# Lab notebook: a 64-residue minibinder against an OB-fold protein

The target is the ChsH2 C-terminal OB-fold domain-containing protein from Sphingomonadaceae; the chain shown may be one domain of it.

Target sequence: MAPFVPVPDILSQPYWDGCRNHVITVQQCRSCGRKRHRPAAGCHWCGGQDVDWVELSGRGTLYTYTVVHRAFHPSLADEVPYVVGLVAAEEDPTVRFHTRIMECDPADVRVGMNLDVLFREETDGIVLPYWRPSAA

Starting binder, the first baseline: GEINRMDITDDFIKFQDEDGNVYKIPIDKDIEELIEKLKKIAEKNPHAKELVELLIEFIKYFEQ

In silico complex, binder last:
């Protein structure tokens, strides 16, 4: 699959810096303590505008997924079928990562399975997180 | 927790909701038809909305 390569901006730059260091980071609102993966200038929950960037463990569980048997781009032809999913962070299940589930047979994927993050350098020096079944 | 399973092929979307109801929705290779069917799933199944929106973003990335 051709990777989804988002364009970093000022709100998201600390997230991308974390990825370059192989660490998942998220915003945590200083006013209400809620965490969010998608950076925003204001807290959706309370309206607070001050945030901390906090590191997460890189562990999570599969919240939901789909198996895609369709190559939406010719570069995906060798990867069909592949798994697209949402991974709930171990520290806060309301924080979910949109990703691919890698290094496993799609037939073995199940909701609730334990996952660890892995990082790959893609085009333009962007490092992207992907998730794989935990070794344990 | 929610159990949400979806399989997407050239010919259909297979979706199972939280209650175990299975939907097999025919499509053809038309990307716009696929996106529209996915939007309808999200409208009627709140448990699937987040996954479906992810899929639409993913698909649209390749519509260049």
């Amino acid at each position: 699959m051709a990777p989804f390569v988002p364009v970093p901006d000022i709100l998201s730059q600390p997230y991308w810096d974390g990825c370059r260091n192989h660490v998942i980071t998220v915003q945590q609102c200083r006013s209400c303590g809620r965490k969010r993966h998608r950076p925003a200038a204001g807290c959706h929950w309370c309206g607070g505008q001050d945030v901390d960037w906090v590191e997460l463990s890189g562990r999570g569980t599969l919240y939901t997924y789909t198996v895609v048997h369709r190559a939406f781009h010719p570069s995906l032809a060798d990867e069909v079928p592949y798994v697209v999913g949402l991974v709930a962070a171990e520290e806060d299940p309301t924080v979910r990562f949109h990703t691919r589930i890698m290094e496993c047979d799609p037939a073995d994927v199940r909701v609730g399975m334990n996952l660890d993050v892995l990082f790959r350098e893609e085009t333009d020096g962007i490092v992207l997180p992907y998730w794989r079944p935990s070794a344990a | 927790g929610e159990i949400n399973r979806m399989d997407i092929t050239d010919d259909f979307i297979k979706f199972q909701d939280e209650d175990g109801n299975v939907y097999k929705i025919p499509i053809d290779k038309d990307i716009e038809e696929l996106i529209e069917k996915l939007k309808k799933i999200a409208e009627k199944n709140p448990h699937a909305k987040e996954l479906v929106e992810l899929l639409i973003e993913f698909i649209k990335y390749f519509e260049q």

The binder covers an edge strand of the target, Tyr63 to Val68, and the loop after it, where His69, Arg70 and Phe72 sit. Beside these lie a greasy patch (Phe4, Tyr82, Val84, Leu86, Leu76) and two more positive residues, Arg38 and Arg96. The binder lays its first strand along the target's edge strand and packs its second helix over the patch. Each trial below is compared with the baseline, the best design so far. All structures and binding outcomes here come from computation; nothing was measured at the bench.

## Trial 1: Asn8 and Tyr10

The mutations are asparagine in place of Ile8, in the binder's first strand, and tyrosine in place of Asp10, in the loop after it. Ile8 pairs backbone to backbone with the target's Val67 and His69; Asp10 forms a salt bridge with Arg70.

Once both mutations are made, the predicted interaction with the target is severely undermined, and the baseline stands. The modelled pose is too uncertain to read new contacts. A likely contributor is the lost negative charge facing Arg70, though the pair cannot be separated.

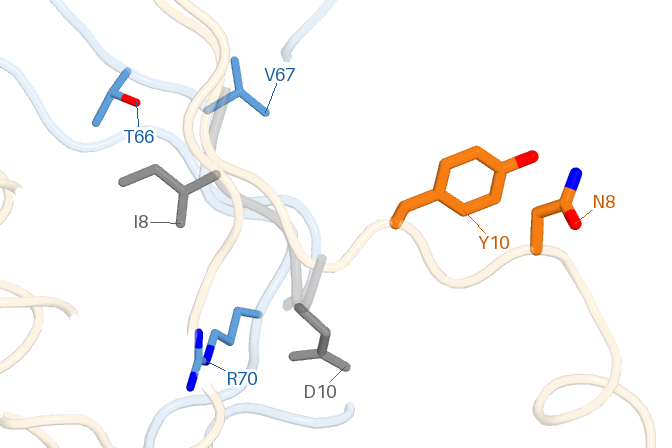
Asparagine in place of Ile8 and tyrosine in place of Asp10, laid onto the earlier design's pose, with the old side chains gray, the new ones orange and target residues Thr66, Val67 and Arg70 blue. The close-ups each come from a single predicted structure, whose polar contacts are dashed; only those that persist from model to model count as bonds in the text.

## Trial 2: Val50 and Val59

Both mutations fall in the second helix: valine in place of Glu50, which packs on Leu86 and forms a salt bridge with the target's Arg96, and valine in place of Ile59, which packs on Phe72.

Carrying Val50 and Val59, the binder is predicted to bind worse than the baseline, which is kept. No trustworthy pose shows what replaces the old contacts. Valine has no charge to offer Arg96, which probably matters; the slightly smaller side chain at 59 may also contribute.

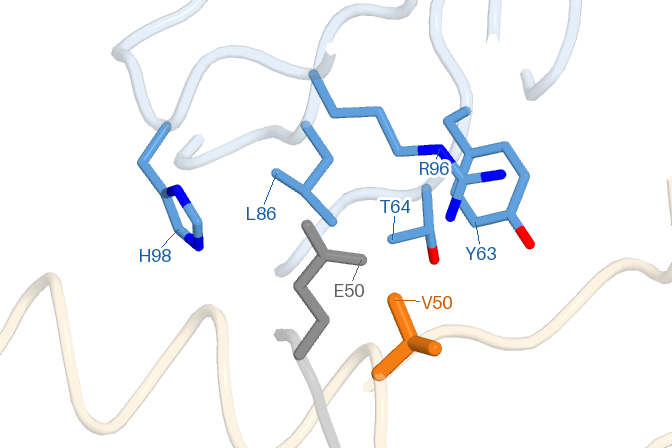
Valine in place of Glu50, near target residues Tyr63, Thr64, Leu86, Arg96 and His98.

## Trial 3: Lys7, Ile28 and Tyr58

Here lysine takes the place of Asp7 (first strand), isoleucine the place of Asp28 (a loop), and tyrosine the place of Phe58 (second helix). Asp7 has only marginal contact with Thr66, Val67 and His69, and Asp28 only grazes Arg70. Phe58 is buried against Met1, Phe72 and Tyr82.

Curator note — with these three mutations in place, the binder plausibly binds the target much worse, by prediction. The baseline is unchanged. The new contacts cannot be resolved. Two acids disappear from the neighborhood of Arg70 and one becomes a base, so charge repulsion is a reasonable suspect; the share due to Tyr58 is unknown.

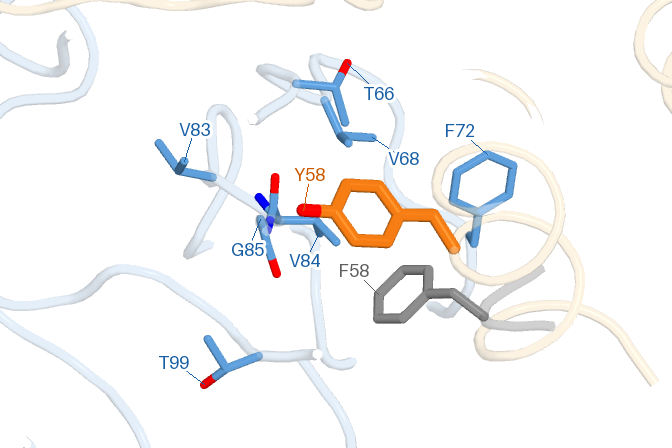
Tyrosine in place of Phe58, laid onto the earlier design's pose, near target residues Thr66, Val68, Phe72, Val83, Val84, Gly85 and Thr99.

## Trial 4: Tyr10 and Val50

Two mutations seen before now come together: tyrosine in place of Asp10, the partner of Arg70, and valine in place of Glu50, the partner of Arg96.

In the Tyr10/Val50 variant, the bond with the target is predicted to be far weaker than in the baseline, which carries on as it was. The model again gives no dependable view of the new side chains. Both changes remove a negative charge that faces an arginine, which is the simplest reading of the loss.

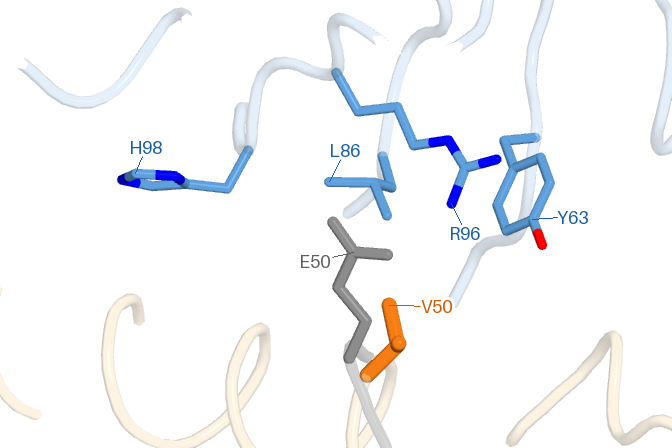
Valine in place of Glu50, near target residues Tyr63, Leu86, Arg96 and His98.

## Trial 5: Phe6 and Ser62

Phenylalanine goes in place of Met6, a first-strand residue that packs on Thr66 and makes backbone hydrogen bonds to Thr66 and Val67. Serine goes in place of Phe62, near the end of the second helix, where the ring rests on Ala2, Phe72, His73 and Leu76.

Predicted affinity for the Phe6/Ser62 variant goes down sharply, so neither mutation is carried forward. The new interface is not modelled with confidence. Serine is small and polar and cannot fill the space of an aromatic ring among greasy neighbors, a probable part of the cost.

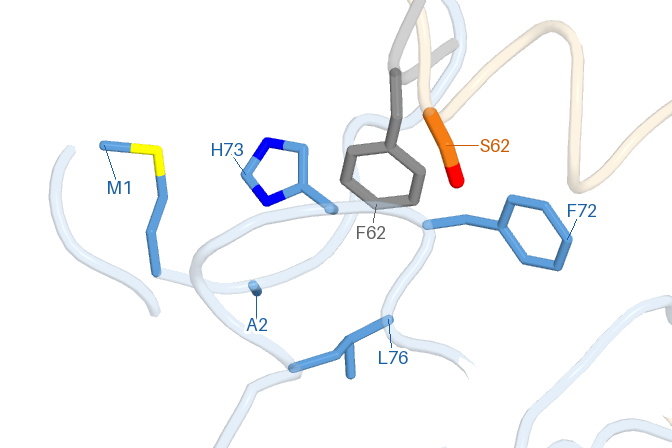
Serine in place of Phe62, near target residues Met1, Ala2, Phe72, His73 and Leu76.

## Trial 6: Tyr50 and Leu61

In the second helix, tyrosine stands in place of Glu50, with its salt bridge to Arg96 and packing on Leu86, and leucine in place of Tyr61, which packs on the target's Phe4.

Together, Tyr50 and Leu61 seem to diminish affinity, according to the prediction, and the baseline remains. This time the pose is readable. Tyr50 packs on Tyr63 instead, and Leu61 keeps only a slight touch on Phe4. Asp7 gains a hydrogen bond to His69 and Leu54 reaches Thr64 and Gly85, while Met6 loses its backbone bond to Thr66 and Leu51 its packing there. The missing charge opposite Arg96 probably outweighs the gains.

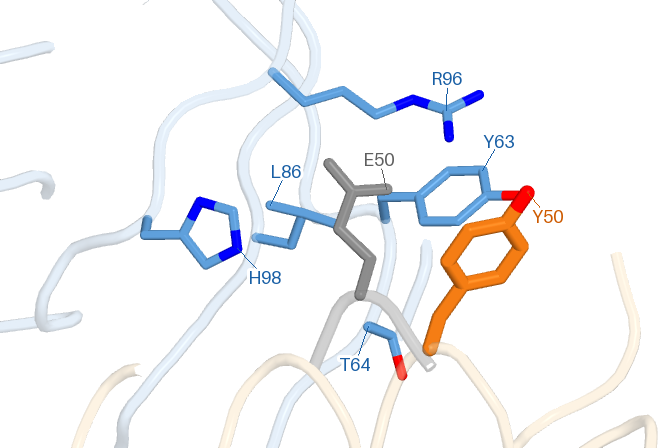
Tyrosine in place of Glu50, near target residues Tyr63, Thr64, Leu86, Arg96 and His98.

## Trial 7: Tyr8 and Leu28

Tyrosine replaces Ile8, which pairs through its backbone with Val67 and His69, and leucine replaces Asp28, a loop residue at the margin of Arg70.

Once Tyr8 and Leu28 are in, the computed interaction with the target is badly undermined; the baseline holds. No reliable contacts emerge for either residue. Leucine gives up a negative charge near Arg70, which may contribute, but nothing here isolates it from the bulkier ring at 8.

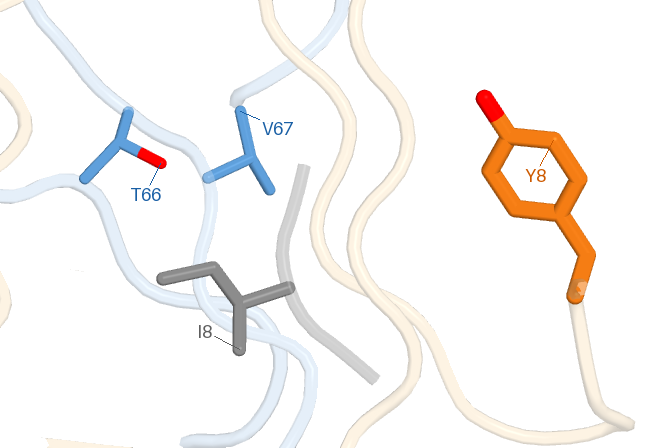
Tyrosine in place of Ile8, laid onto the earlier design's pose, near target residues Thr66 and Val67.

## Trial 8: His4 and Tyr62

Histidine comes in place of Asn4, a loop residue just brushing Thr64 and Tyr65. Tyrosine comes in place of Phe62, which packs on Ala2, Phe72, His73 and Leu76.

Carrying His4 and Tyr62, the binder is predicted to bind better than the baseline, and it becomes the new one. His4 makes a backbone hydrogen bond to Thr64. Tyr62 packs on Met1, Phe4, Phe72, His73 and Leu76, and its side chain hydrogen-bonds to the backbone of Phe4. Tyrosine likely suits this spot because it keeps the aromatic ring and adds a polar group, though His4 may share the credit.

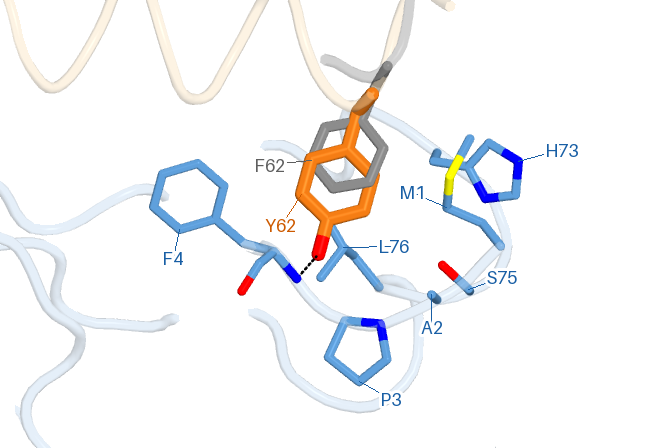
Tyrosine in place of Phe62, near target residues Met1, Ala2, Pro3, Phe4, His73, Ser75 and Leu76.

## Trial 9: Met51, Tyr54 and Met58

Three second-helix mutations arrive at once: methionine in place of Leu51, tyrosine in place of Leu54, and methionine in place of Phe58. In the current baseline, Leu51 packs on Thr64 and Tyr65; Leu54 on Phe4, Val84, Gly85, Leu86 and His98; and Phe58 on Phe4, Phe72, Leu76, Tyr82 and Val84.

Curator note — with this trio in place, the binder plausibly binds the target better, as modelled, and the trio joins the baseline. Met51 now also covers Val84, Gly85 and Leu86. Tyr54 keeps Phe4, Val84 and His98, while Met58 keeps only Phe4 and Phe72. Glu2 gains a hydrogen bond to Tyr65, and His4 pairs with Tyr65 backbone to backbone. The long, flexible Met51 may help by spreading over the patch, but the three cannot be told apart.

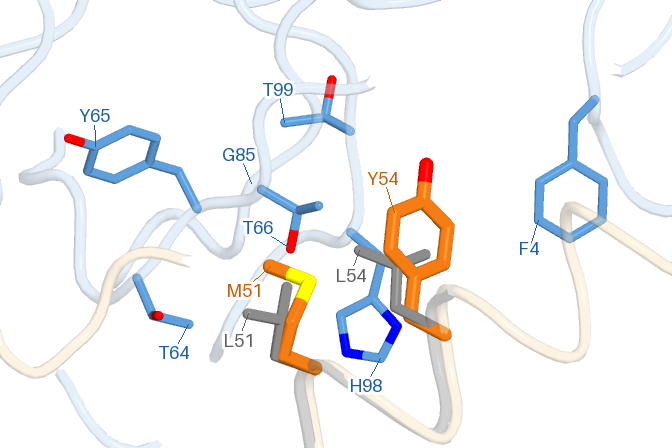
Tyrosine in place of Leu54 and methionine in place of Leu51, near target residues Phe4, Thr64, Tyr65, Thr66, Gly85, His98 and Thr99.

## Trial 10: Ile6 and Asn31

Isoleucine is placed for Met6, which pairs through its backbone with Tyr65 and Val67 and packs on Thr66. Asparagine is placed for Ile31, a first-helix residue packed on Phe72.

In the Ile6/Asn31 variant, the bond with the target is predicted to be about as strong as in the baseline, which is retained. Ile6 keeps every contact of Met6, and Asn31 still packs on Phe72. Glu2 loses its bond to Tyr65 and His4 its packing on Thr64, apparently at little cost. The backbone bond to Arg70 passes from Lys29 to Asp10.

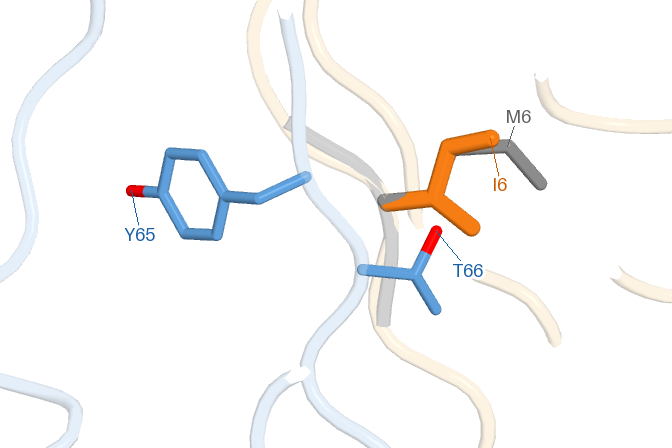
Isoleucine in place of Met6, near target residues Tyr65 and Thr66.

## Trial 11: Glu4 and Ile6

Glutamate goes in place of His4, which bonds to Thr64 through its backbone, pairs backbone to backbone with Tyr65, and packs on Thr64 and Val111. Isoleucine again goes in place of Met6.

Predicted affinity for the Glu4/Ile6 variant goes down, and the baseline stays put. Ile6 reproduces Met6's contacts, as before. Glu4 keeps only the packing on Val111, and Glu2 loses its bond to Tyr65. The lost backbone pairing at position 4 is the likelier cause, since Ile6 is tolerated in the previous trial.

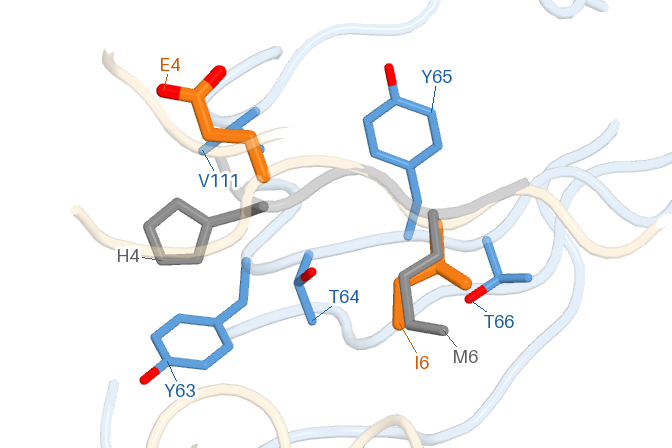
Glutamate in place of His4 and isoleucine in place of Met6, near target residues Tyr63, Thr64, Tyr65, Thr66 and Val111.

## Trial 12: Glu4, Tyr10 and Leu59

Glutamate in place of His4 returns, joined by tyrosine in place of Asp10, now only at the fringe of Arg70, and leucine in place of Ile59, which packs on Phe72.

The combination seems to diminish affinity greatly, by prediction, and is dropped. Glu4 again holds only Val111. Tyr10 packs on Arg70 and its side chain bonds to the backbone of Ala71; Leu59 still packs on Phe72. Glu50 loses its bond to His98 and Met58 its packing on Phe72. The broken backbone pairing at position 4 probably contributes, and Tyr10's new contacts do not make up for it.

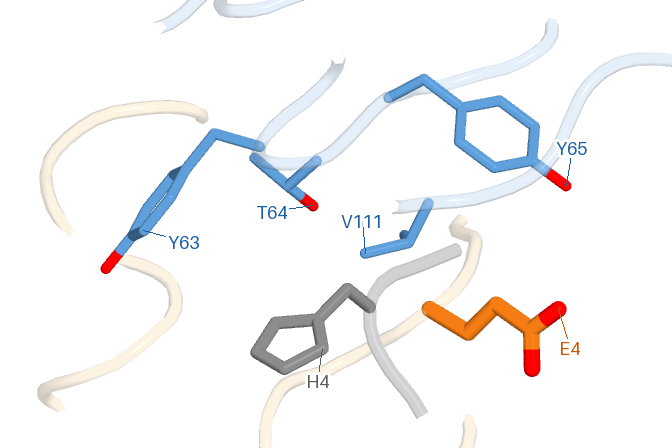
Glutamate in place of His4, near target residues Tyr63, Thr64, Tyr65 and Val111.

## Trial 13: Ile6, Tyr10 and Arg14

Isoleucine in place of Met6 and tyrosine in place of Asp10 appear with arginine in place of Lys14, a second-strand residue that has no steady contact with the target.

Once all three are made, the interaction with the target is undermined in the prediction, and the baseline persists. Ile6 matches Met6, Arg14 touches nothing steadily, and Tyr10 makes the same new contacts as in the previous trial. The contacts alone don't explain the loss: those given up by Glu2 and His4 also vanish in trial 10 without clear harm. Losing the negative charge near Arg70 is a tentative reason.

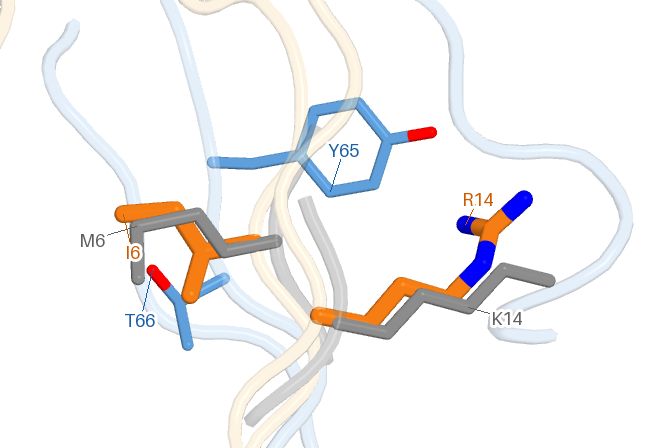
Isoleucine in place of Met6 and arginine in place of Lys14, near target residues Tyr65 and Thr66.

## Trial 14: Glu4 and Pro29

Glutamate in place of His4 is paired with proline in place of Lys29, a loop residue whose backbone hydrogen-bonds to Arg70.

Carrying Glu4 and Pro29, the binder is predicted to bind worse than the baseline, which is kept. Pro29 preserves the backbone bond to Arg70. Glu4 now merely skims Thr64, Tyr65 and Val111, and the Glu2 bond to Tyr65 goes too. The weakened hold at position 4 is again the likely reason, though Pro29 is not cleared.

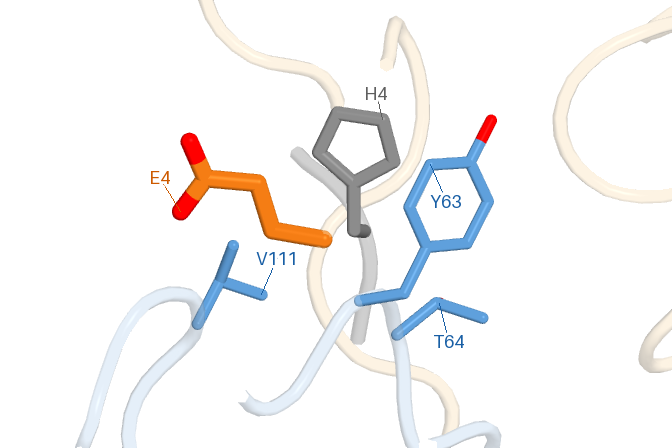
Glutamate in place of His4, near target residues Tyr63, Thr64 and Val111.

## Trial 15: Gly29, Leu51 and Met54

Glycine takes the place of Lys29, leucine the place of Met51, and methionine the place of Tyr54. Met51 spans Thr64, Tyr65, Val84, Gly85 and Leu86; Tyr54 packs on Phe4, Val84 and His98.

Curator note — with these mutations in place, the binder plausibly binds the target worse, as computed, and the baseline is not replaced. Gly29 keeps its backbone bond to Arg70. Leu51 retains only Thr64 and Tyr65, and Met54 gains Gly85 but lets go of Phe4. Glu50 also loses its bond to His98. Shorter reach at 51 and a missing aromatic ring at 54 probably both thin out the packing.

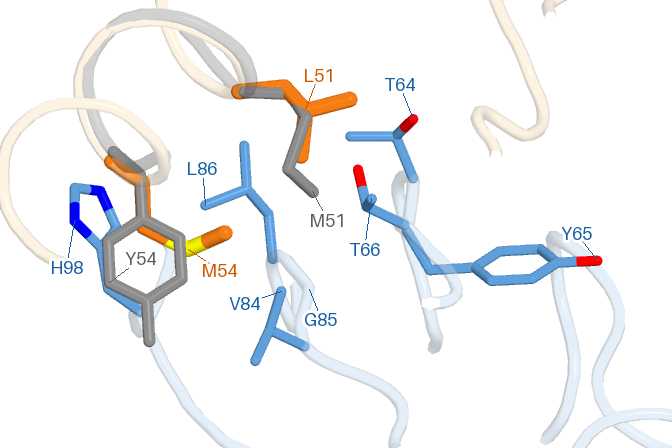
Methionine in place of Tyr54 and leucine in place of Met51, near target residues Thr64, Tyr65, Thr66, Val84, Gly85, Leu86 and His98.

## Trial 16: Arg4, Glu5 and Ala50

Arginine goes in place of His4, glutamate in place of Arg5, which packs on Tyr65, and alanine in place of Glu50, which packs on Leu86 and Arg96, forms a salt bridge with Arg96 and bonds to His98.

In the Arg4/Glu5/Ala50 variant, the bond with the target is predicted to be much weaker than in the baseline, which continues. Arg4 keeps the backbone bonds to Thr64 and Tyr65 and adds a side-chain bond to the backbone of Tyr63; Glu5 bonds to Tyr65. Ala50 keeps only Leu86. With the strand contacts largely intact, the lost charge opposite Arg96 is the best candidate.

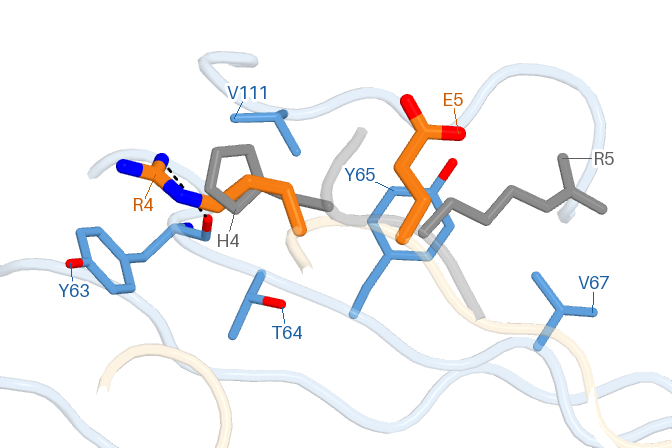
Arginine in place of His4 and glutamate in place of Arg5, near target residues Tyr63, Thr64, Tyr65, Val67 and Val111.

## Trial 17: Asp2, Ile57 and Gln61

Aspartate goes in place of Glu2, which bonds to Tyr65. Isoleucine goes in place of Glu57, which packs on Phe4 and forms a salt bridge with Arg38. Glutamine goes in place of Tyr61, which packs on Met1, Ala2, Pro3 and Phe4 and bonds through its side chain to the backbone of Ala2 and Pro3.

Predicted affinity for the Asp2/Ile57/Gln61 variant goes down steeply, leaving the baseline in force. Asp2 only grazes Val111, Ile57 has no steady partner, and Gln61 packs on Phe4 alone. His4 also loses its pairing with Tyr65. An uncharged residue cannot answer Arg38, one likely cause among several.

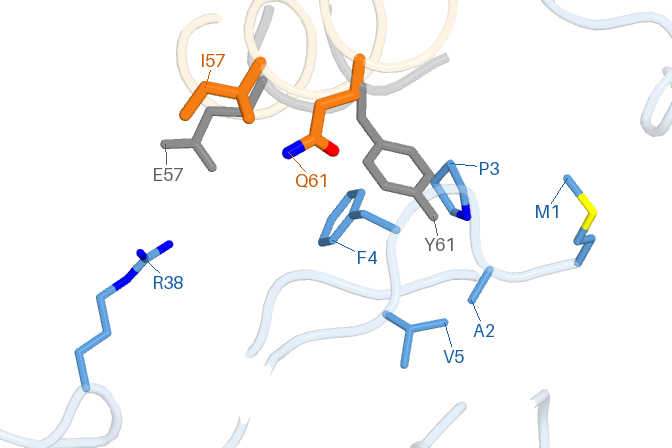
Glutamine in place of Tyr61 and isoleucine in place of Glu57, near target residues Met1, Ala2, Pro3, Phe4, Val5 and Arg38.

## Trial 18: Arg29, Leu50 and Phe59

Arginine replaces Lys29, whose backbone bonds to Arg70; leucine replaces Glu50, the partner of Arg96 and His98; and phenylalanine replaces Ile59, packed on Phe72.

The three mutations seem to diminish affinity strongly, in the model's estimate, and the baseline survives. The predicted pose is too unsure to show new contacts. Leucine could still pack but cannot pair with Arg96's charge, which probably weighs on the result.

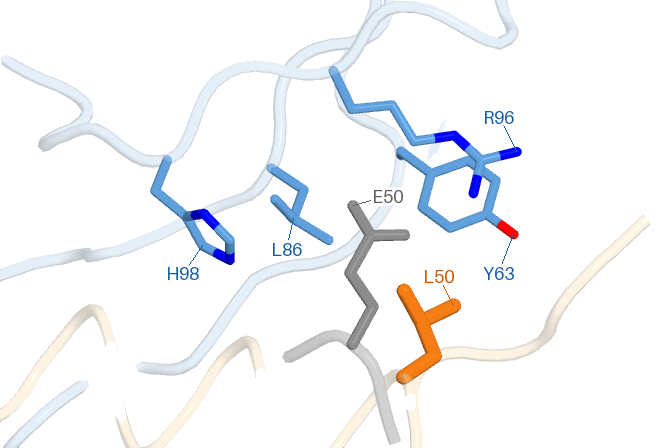
Leucine in place of Glu50, near target residues Tyr63, Leu86, Arg96 and His98.

## Trial 19: Ile6 and Leu15

Isoleucine in place of Met6 appears once more, with leucine in place of Phe15, a second-strand residue without steady target contact.

Once Ile6 and Leu15 are in, the interaction with the target is predicted to be preserved, about as in the baseline, which is not replaced. Ile6 keeps Met6's contacts and Leu15 touches nothing steadily. Glu2 loses its bond to Tyr65, and His4 loses its backbone bond and packing at Thr64, but its pairing with Tyr65 remains, which may be why little changes.

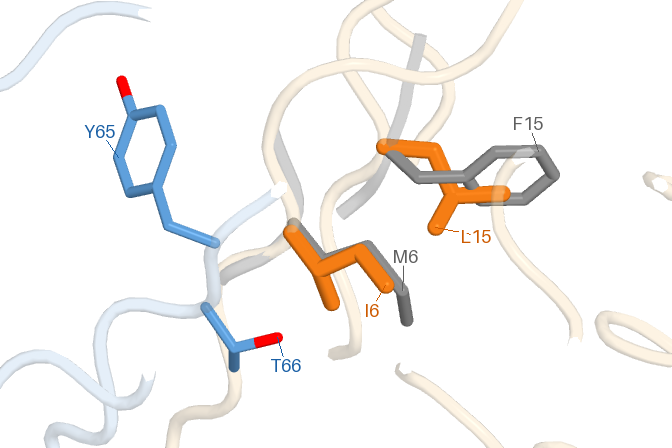
Isoleucine in place of Met6 and leucine in place of Phe15, near target residues Tyr65 and Thr66.

## The best design

The overall best is the baseline set in trial 9. It differs from the start by His4, Met51, Tyr54, Met58 and Tyr62, and is predicted to bind far better than the start.

Final binder sequence: GEIHRMDITDDFIKFQDEDGNVYKIPIDKDIEELIEKLKKIAEKNPHAKEMVEYLIEMIKYYEQ

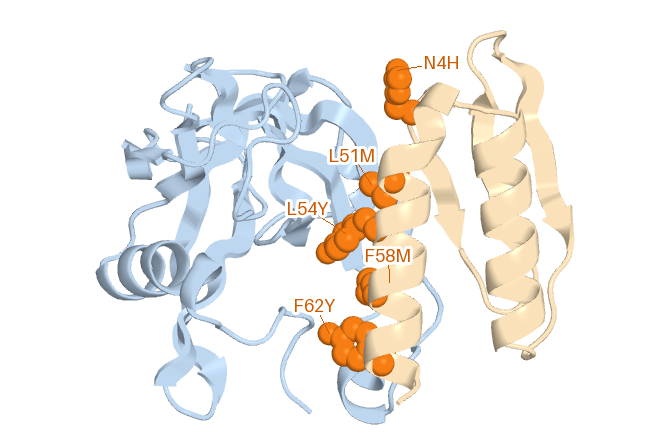
The whole final complex, with the target pale blue, the binder pale orange and the side chains that differ from the start shown as orange spheres.

## What this target wants from a binder

The predictions favor acids opposite the target's arginines. Glutamate at 50 faces Arg96, and valine, tyrosine, alanine and leucine there all sit in losing combinations. Tyrosine for Asp10, near Arg70, loses in all four of its trials, even when it finds new contacts. Glu57, opposite Arg38, also looks worth keeping, on the evidence of a single mixed trial.

Along the edge strand, backbone pairing seems to matter most. Position 4 does well with histidine, while glutamate loses its pairing with Tyr65 or nearly all its contact there, and fares worse each time. Position 6 accepts methionine or isoleucine equally well in two trials; phenylalanine is tried only beside a disruptive partner.

Over the greasy patch, the second helix calls for broad side chains: methionine at 51 and 58 and tyrosine at 54, favored as a set, and tyrosine at 62, favored alongside His4. Tyrosine at 61 grips the target's first residues, and both leucine and glutamine there appear in weaker variants. Isoleucine at 59 has no proven substitute, since valine, leucine and phenylalanine each come in losing company.

What to avoid, then, is giving up an acid near an arginine, placing a small polar residue in the patch, or disturbing the strand pairing at position 4. Most of these mutations were tried in groups, so each lesson is a lead to test singly.